# Reading the interface between a minibinder and a Xanthomonadales transporter

The starting design is a 69-residue minibinder that sits against a transporter from Xanthomonadales. Its first strand pairs with a target strand, while its first helix lies across neighbouring strands and loops. All structures and binding outcomes here come from computation rather than experiment.

Target sequence: MSVLVRNLRQAIPAIALLAACAPALAQEVFREEEILGSDRPEAWAMHYFSGTTVMTAFGATPRLSPGQWMLAGELGHIPHLSAEQQQVGFNGFKAEDLNKSPVFGRLRAQIGLPGRWVADVGYTPPVEIDGLRAQDLFAVGIGRRLFDQAPYSVSMRAFGQHGKAKGDITCPAGLAGDPDPVRNPYGCQAASHDQIGLNHYGIDLTVAWSRERWTWHVTTGVVRNEPDVQVDALTYDVRDRSHLVARGVLPMLALGLSRDFGARWTGAFEVLHVPLTVRRDPDAGREHDSLTSLRLRVSVRP

Starting design: METRIKVRLNGQIFEFLVVIGEGKMPPPPESYSPEAKEAYEMLRKWIKAHHGVEPDEAPIDAVHLPRVR

Predicted structure:
């Protein structure tokens, strides 16, 4: 009997044992797709985080001849949320770990098209910060100067984003298996495998004023936002596989300043404001809790 | 507030309707089958996970079980 035949005979019991050890159907608690009302704290948090990822104009549409291109790196501040602001899970009863990353980053390329159009592509690399990372997160846009007579310009843009982020928001790794009910009141047994879909699309209008190497701008726009959260957490011996969806149209306002450094480099600063509301106290009505993000961009024309 | 929470147990899906309010989570009705009572206990653990306190202290007005499939 060859070694191969003897190995196959020995492998059959091992294969059967591995099949018998295959995961049983999980006993789980789940919510099939739940569309959240706009006043829910969960919906507020989903819109807030999505708002931090919007590929804003950062000024007037660049003057690029067809085939000319520019590259940019962008970095936005994600404001630190208070304990009250993090109390969003299950209509505000559960704290969620929303302070994963203090920043959001994007690489961006813009290329000139015929007719003064500019195509715009953004990519957020999957850099892991505190258990959170982007996955396949791309943005696209197309924009044009509608009016361009120095020192003023008006630009219009349409844009969209597709992708997601993954993280341990429901059960942070630092709490996994902690037996202390004060530190781990939710009974986290392992880091969760949550994801949030970050799909949206919008339009904006930018008015810009230029003097010498400086340009000021004001951008207003609207974003149709449809974030979705899929939870995969193990708590108190129960697997939670909830699927939550928020939908909304988010207005946005941005103010910014840029400066040219020589013929090829531009630095820009922008403040993004996204008005948001939330109901945390059913007796007190809705309150304003808006996103305000400080953003930086460096761009180069090769 | 009302939310639908489903429990998968032994090939069945127990569809609970949880009414969140100012009350306290009720015990399972005596009329529940043993399987429904086990599913209710899984729901109580889920509530504990999301509320951070014992289910008996969770602010829930009612729990209904309109469907098992």
């Amino acid at each position: 009997m060859s070694v191969l035949v003897r190995n196959l005979r020995q492998a059959i019991p091992a294969i059967a044992l591995l099949a018998a050890c295959a995961p049983a159907l999980a006993q789980e608690v789940f919510r099939e797709e739940e569309i959240l009302g706009s006043d829910r704290p969960e919906a507020w948090a989903m819109h807030y985080f999505s708002g931090t990822t919007v590929m804003t104009a950062f000024g007037a549409t660049p003057r690029l001849s067809p085939g000319q291109w520019m590259l940019a790196g962008e970095l936005g501040h994600i404001p630190h949320l208070s304990a009250e602001q993090q109390q969003v899970g299950f209509n505000g009863f559960k704290a969620e770990d929303l302070n994963k990353s203090p920043v959001f980053g994007r690489l961006r390329a813009q290329i000139g098209l015929p007719g003064r159009w500019v195509a715009d592509v953004g990519y957020t690399p999957p850099v892991e910060i505190d258990g959170l990372r982007a996955q396949d997160l791309f943005a696209v846009g197309i924009g044009r100067r509608l009016f361009d007579q120095a020192p003023y310009s008006v630009s219009m843009r349409a844009f969209g984003q597709h992708g997601k982020a993954k993280g341990d928001i429901t059960c942070p790794a630092g709490l996994a298996g902690d037996p202390d009910p004060v530190r781990n009141p939710y009974g986290c047994q392992a880091a969760s495998h949550d994801q949030i879909g970050l799909n949206h699309y919008g339009i904006d209008l930018t008015v810009a004023w230029s003097r010498e190497r400086w340009t000021w701008h004001v951008t207003t726009g609207v974003v149709r936002n449809e974030p979705d959260v899929q939870v995969d957490a193990l708590t108190y011996d129960v697997r939670d596989r909830s699927h939550l969806v928020a939908r909304g149209v988010l207005p946005m306002l941005a103010l910014g300043l840029s400066r040219d450094f020589g013929a090829r480099w531009t630095g820009a600063f922008e403040v993004l404001h996204v008005p948001l509301t939330v109901r945390r106290d059913p007796d007190a009505g809705r309150e304003h809790d808006s996103l305000t993000s400080l953003r930086l961009r460096v761009s180069v024309r090769p | 507030m009302e939310t639908r929470i489903k429990v998968r147990l032994n090939g069945q899906i127990f569809e609970f309707l949880v009414v969140i309010g100012e009350g306290k989570m009720p015990p399972p009705p005596e009329s529940y089958s043993p399987e429904a009572k086990e599913a209710y206990e899984m729901l109580r653990k889920w509530i504990k996970a999301h509320h951070g306190v014992e289910p008996d202290e969770a602010p829930i007005d009612a729990v209904h079980l309109p469907r098992v499939r």

Binder K6 and R8 form backbone hydrogen bonds with target F30 and E28, and salt bridges with target E32 and E28, respectively. On the binder's helix, W46 and H50 both touch target F90 and hydrogen-bond to target D240. Every mutation is made in the binder, and each mutant is built on the running best and compared with it.

## Mutant 1

Is predicted binding preserved, improved, or reduced following I to W at position 13 and A to Y at position 49?

Result: Reduced. Beforehand, I13 on the second strand rests against target F30, and A49 on the helix against target T235 and Y236. Both mutations add bulk, but the mutant cannot be placed reliably on the target, and this pair alone cannot assign blame. Neither is kept.

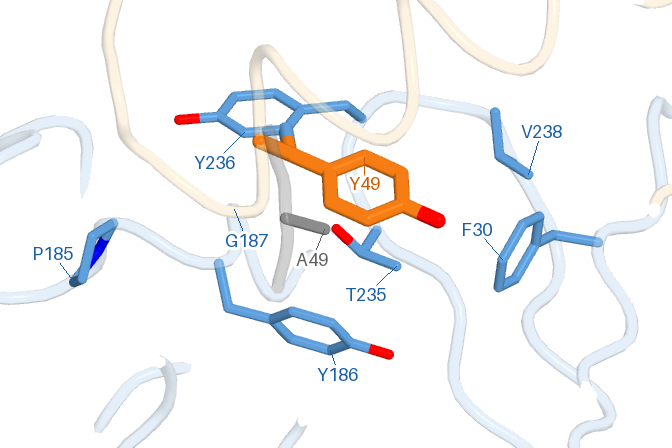
A to Y at position 49, with the old side chain gray, the new one orange, and target residues including Y186, T235 and Y236 blue. Only one of the repeated predictions is pictured each time, with dashes for its possible hydrogen bonds; the discussion ignores those that don't recur across predictions.

## Mutant 2

Could you let me know whether A to Y at position 49, alone, is likely to hurt the interaction?

Result: No, the predicted interaction stays about the same. Tyrosine keeps alanine's contacts and reaches target K94, T170, Y186 and D240. It gains a hydrogen bond to D240 as binder W46 loses its own, perhaps an even trade. This points to W13, alone or in combination, as the previous mutant's problem. The starting design remains the running best.

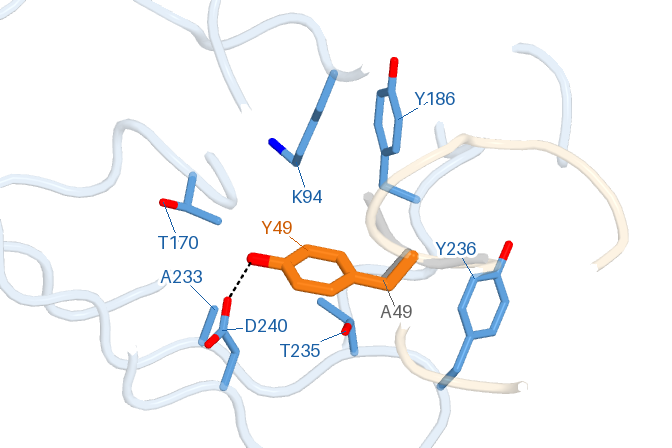
A to Y at position 49, among target K94, T170, Y186, T235, Y236 and D240.

## Mutant 3

Tighter or looser binding after V to L at position 7?

Result: Looser, by prediction. V7, on the pairing strand, only grazes target E28, V29 and F30, and the mutant has no dependable bound model. Valine's branched shape favors strands, so leucine may support the pairing less well. Valine stays.

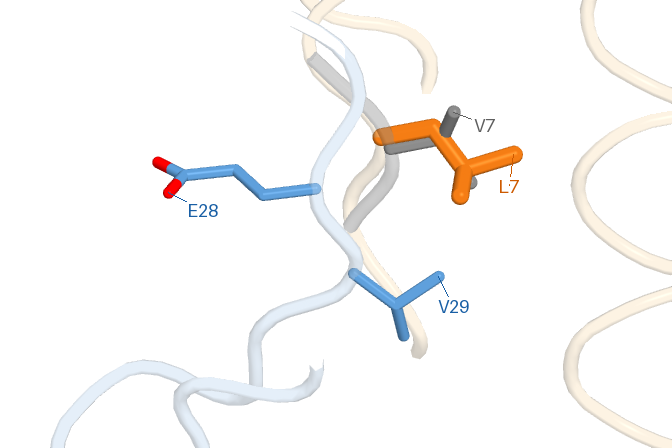
V to L at position 7, beside target E28 and V29.

## Mutant 4

Quick check on H to Q at position 50: gain, loss, or wash?

Result: A large predicted gain. Like histidine, glutamine at this helix position lies against target F90 and hydrogen-bonds to target D240. Binder T3 now also meets F90. Such similar contacts hardly explain the size of the gain, though an amide may offer the aspartate better bonding geometry. This mutant becomes the running best.

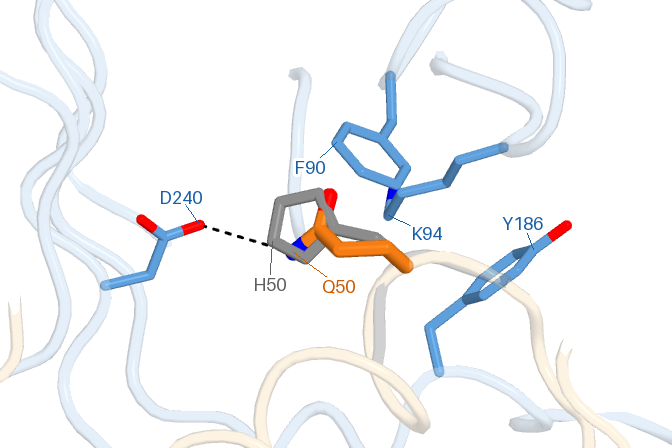
H to Q at position 50, with target F90, K94, Y186 and D240.

## Mutant 5

Does R to I at position 4 compromise binding?

Result: No, modelled binding is intact. On the first strand, R4 merely brushes target F30 and R31, and isoleucine brushes only R31. Neither side chain seems to contribute much, and the mutation is not carried forward.

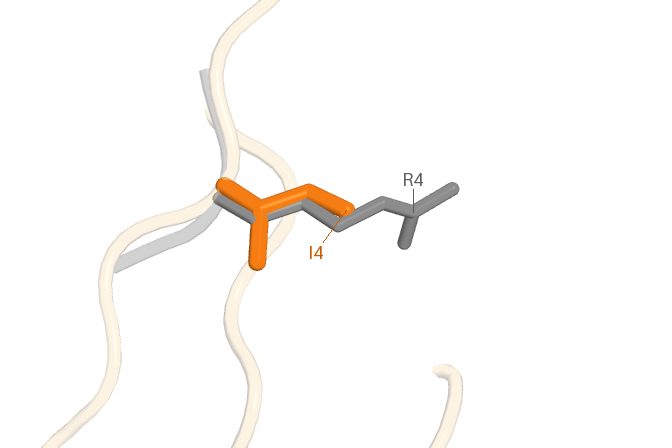
R to I at position 4, with no target residue close enough to draw.

## Mutant 6

What is the expected binding outcome of K to T at position 48?

Result: Probably greatly diminished binding. Both residues contact target Y236 from the helix, but binder T3 loses its contact with target F90. Threonine is shorter and less suited to helices, so it may cover the tyrosine ring poorly or unsettle the helix. K48 is retained.

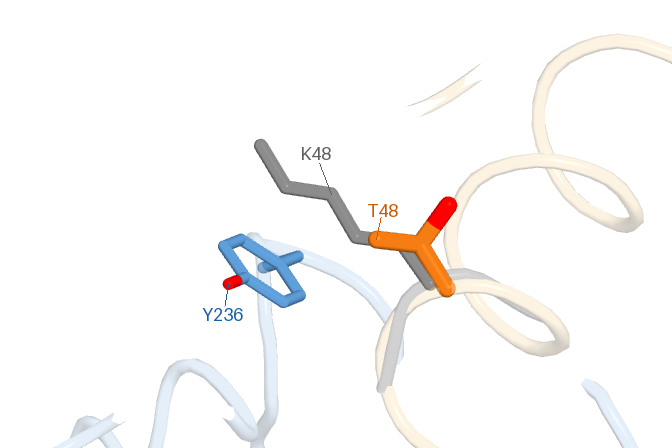
K to T at position 48, next to target Y236.

## Mutant 7

Is predicted binding preserved, improved, or reduced following H to M at position 51?

Result: Improved. In the running best, this helix residue touches target F90 and F93, and methionine keeps both partners. A flexible, nonpolar chain plausibly fits these aromatic rings better than polar histidine does. M51 joins Q50 in the running best.

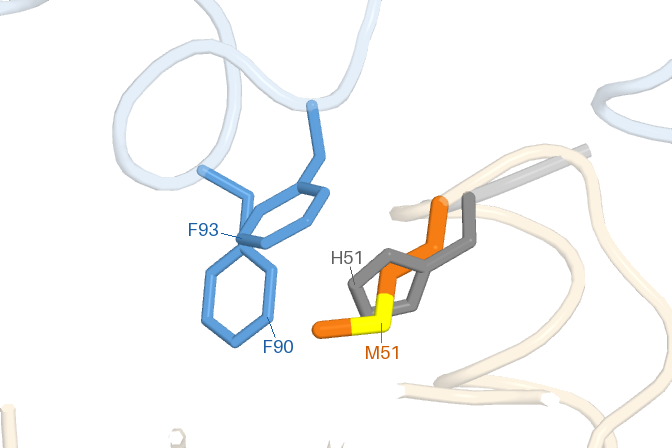
H to M at position 51, beside target F90 and F93.

## Mutant 8

Could you tell me whether M to L at position 42 is likely to hurt the interaction?

Result: No, it is expected to stay about the same. From the helix, M42 spans target Q27, E28 and V29, whereas leucine reaches only Q27. Binder R8 also loses touch with target A26. These contacts appear dispensable here, but without a gain, M42 stays.

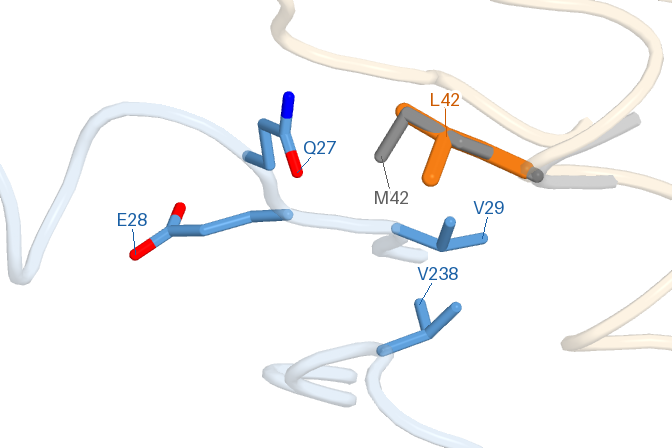
M to L at position 42, with target Q27, E28, V29 and V238.

## Mutant 9

Tighter or looser binding after R to I at position 4, now with M51 present?

Result: Neither, really, in the prediction. Arginine and isoleucine both just skim target F30 and R31, again suggesting a peripheral position. The running best is unchanged.

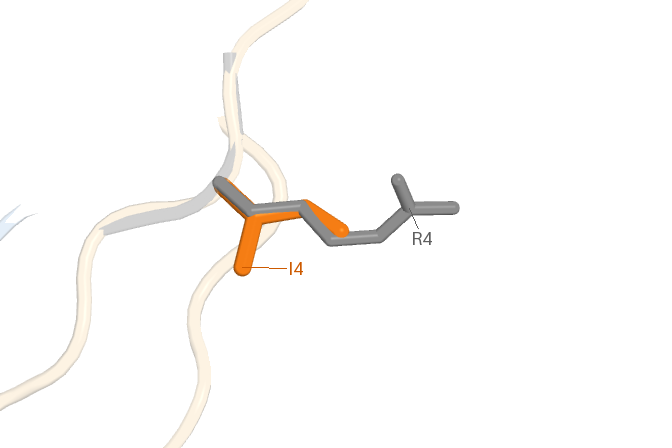
R to I at position 4, with no target residue within drawing distance.

## Mutant 10

Quick check on W to Y at position 46: gain, loss, or wash?

Result: A predicted wash. On the helix, W46 nestles against target V29, R31, F90 and D240, hydrogen-bonding to the last. Tyrosine still touches V29 and D240 but bonds to target R31 and S242 instead. Binder I5 and I47 pick up target F90, while binder M1, R8 and I13 lose target F90, A26 and F30, respectively. The changes seem to cancel, and W46 stays.

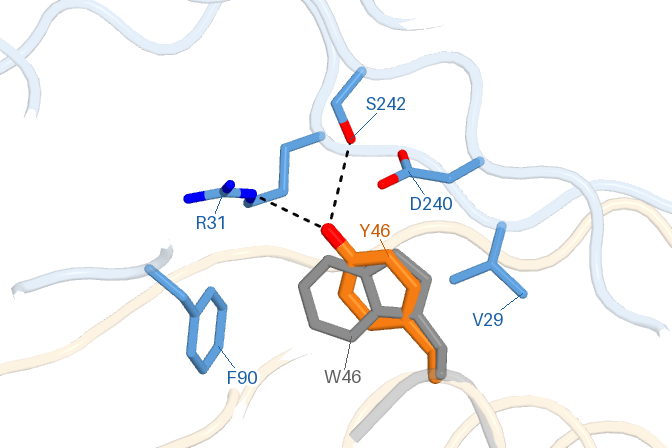
W to Y at position 46, among target V29, R31, F90, D240 and S242.

## Mutant 11

Do K to I at position 6 and Q to N at position 50 together compromise binding?

Result: They don't; they are predicted to strengthen it. I6 keeps lysine's backbone hydrogen bond and packing with target F30 but gives up the salt bridge to target E32. The shorter N50 still touches target F90 and bonds to target D240. Binder I5 and I13 lose contact with target R31 and F30, respectively.

The contacts do not explain the gain. Isoleucine may steady the strand, or asparagine may fit more snugly, but neither can be credited alone. Both enter the running best.

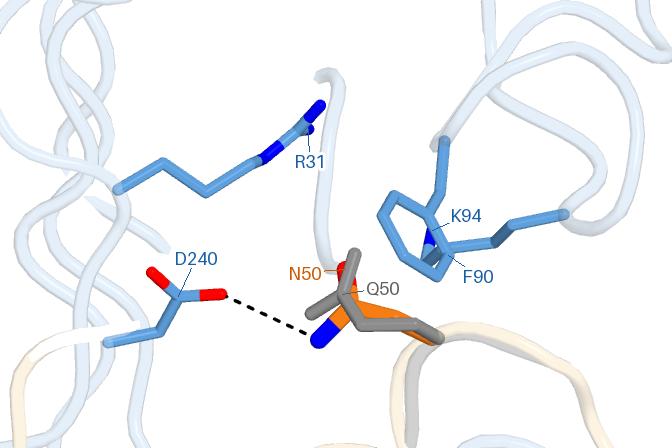
Q to N at position 50, with target R31, F90, K94 and D240.

## Mutant 12

What is the expected binding outcome of N to L at position 10 with K to R at position 45?

Result: Probably much weaker binding. N10, in a loop, lightly touches target Q27, while K45 on the helix lies against target Y236 and V238. The mutant yields no trustworthy bound arrangement. Leucine might disturb the loop or arginine crowd the interface, but their effects cannot be separated. Both are dropped.

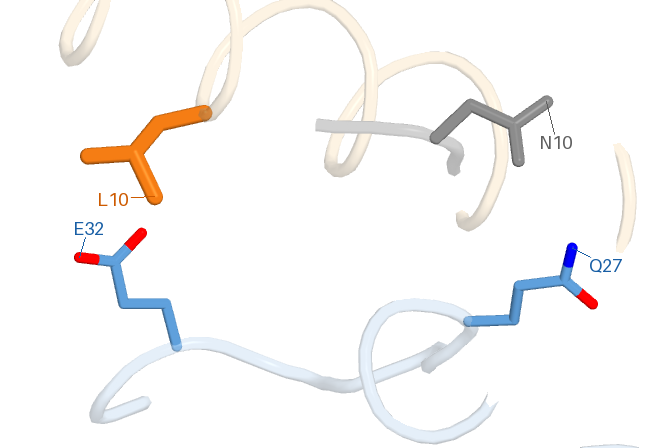
N to L at position 10, overlaid on the earlier design's pose, with target Q27 and E32.

## Mutant 13

Is predicted binding preserved, improved, or reduced following M to F at position 51?

Result: Sharply reduced. Phenylalanine keeps target F90 but loses target F93, and binder T3 parts from F90, although binder N50 gains a backbone hydrogen bond to target K94. A rigid ring may be unable to settle where methionine can, which also fits histidine's poorer showing. M51 remains.

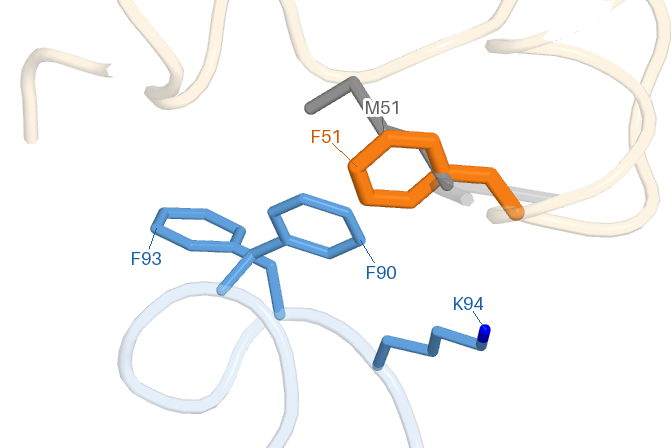
M to F at position 51, near target F90, F93 and K94.

## Mutant 14

Could you let me know whether W to R at position 46 is likely to hurt the interaction?

Result: Yes, it is predicted to hurt badly. Tryptophan links target V29, R31, F90 and D240, while the arginine mutant cannot be positioned with confidence. Since tyrosine is tolerated, an aromatic ring probably matters, and a positive charge near target R31 may also be unwelcome. W46 is kept.

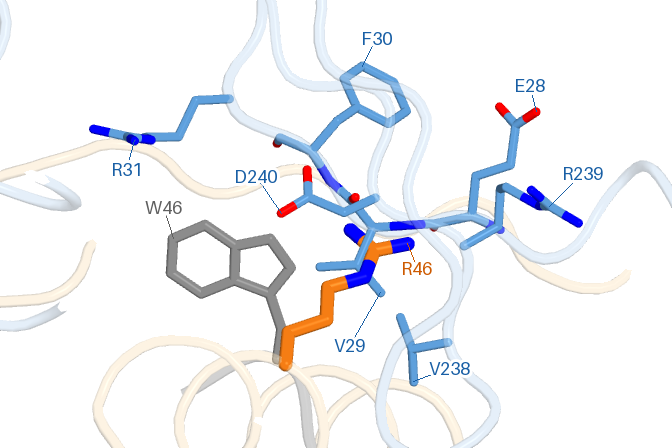
W to R at position 46, overlaid on the earlier design's pose, with target residues including V29, R31 and D240.

## Mutant 15

Tighter or looser binding after L to H at position 9?

Result: Neither, as modelled. On the first strand, leucine's packing against target Q27 gives way to a hydrogen bond with the same residue. Glutamine can offer either kind of contact, apparently of similar worth here. L9 stays.

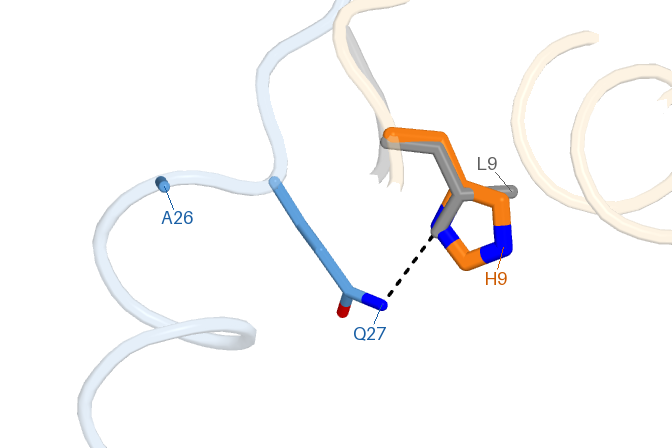
L to H at position 9, beside target A26 and Q27.

## Mutant 16

Quick check on A to L at position 49: gain, loss, or wash?

Result: A large predicted loss. Leucine keeps target T235, loses Y236 and reaches K94, Y186 and D240. It may crowd charged groups without offering the hydrogen bond that tyrosine supplies, although the tyrosine result comes from the starting design. A49 is retained.

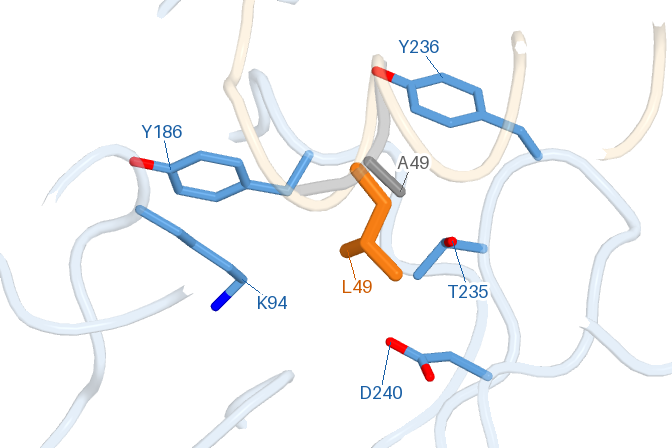
A to L at position 49, among target K94, Y186, T235, Y236 and D240.

## The overall best design

Mutant 11 ranks highest, with predicted binding far better than the start and a confidently modelled interface. It differs by K to I at position 6, H to N at position 50 and H to M at position 51.

Final design: METRIIVRLNGQIFEFLVVIGEGKMPPPPESYSPEAKEAYEMLRKWIKANMGVEPDEAPIDAVHLPRVR

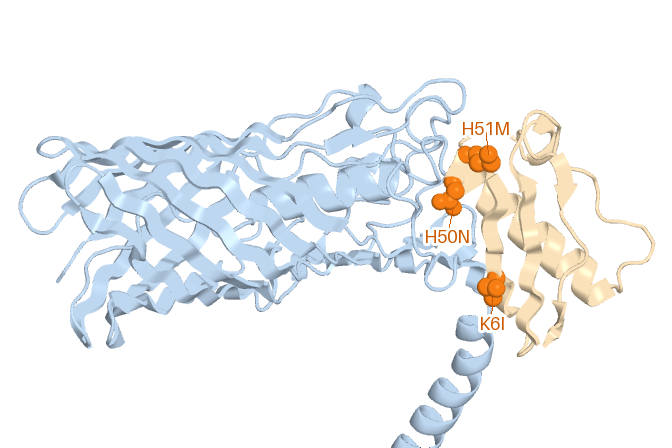
The final complex, with the target pale blue, the binder pale orange and side chains that differ from the start as orange spheres.

## What does this target want from a binder?

The predictions favor a strand that pairs with target F30 and E28 through binder positions 6 and 8, with valine between them. Binder R8 keeps its salt bridge to target E28, while the bridge to target E32 appears dispensable, at least with I6 and N50 together.

On the binder's helix, they favor an aromatic residue at 46, an amide at 50 to bond with target D240, and flexible methionine at 51 against target F90 and F93. Lysine at 48 and alanine at 49 suit target Y236, with tyrosine also tolerated at 49. Binder positions 4, 9 and 42 accept the substitutions tried without benefit.

The predictions disfavor leucine at 7 or 49, arginine at 46, threonine at 48 and phenylalanine at 51. Tryptophan at 13 is suspect, and L10 with R45 is unfavorable as a pair. Overall, they favor side chains that match the local shape and polarity over those that simply touch more of the target.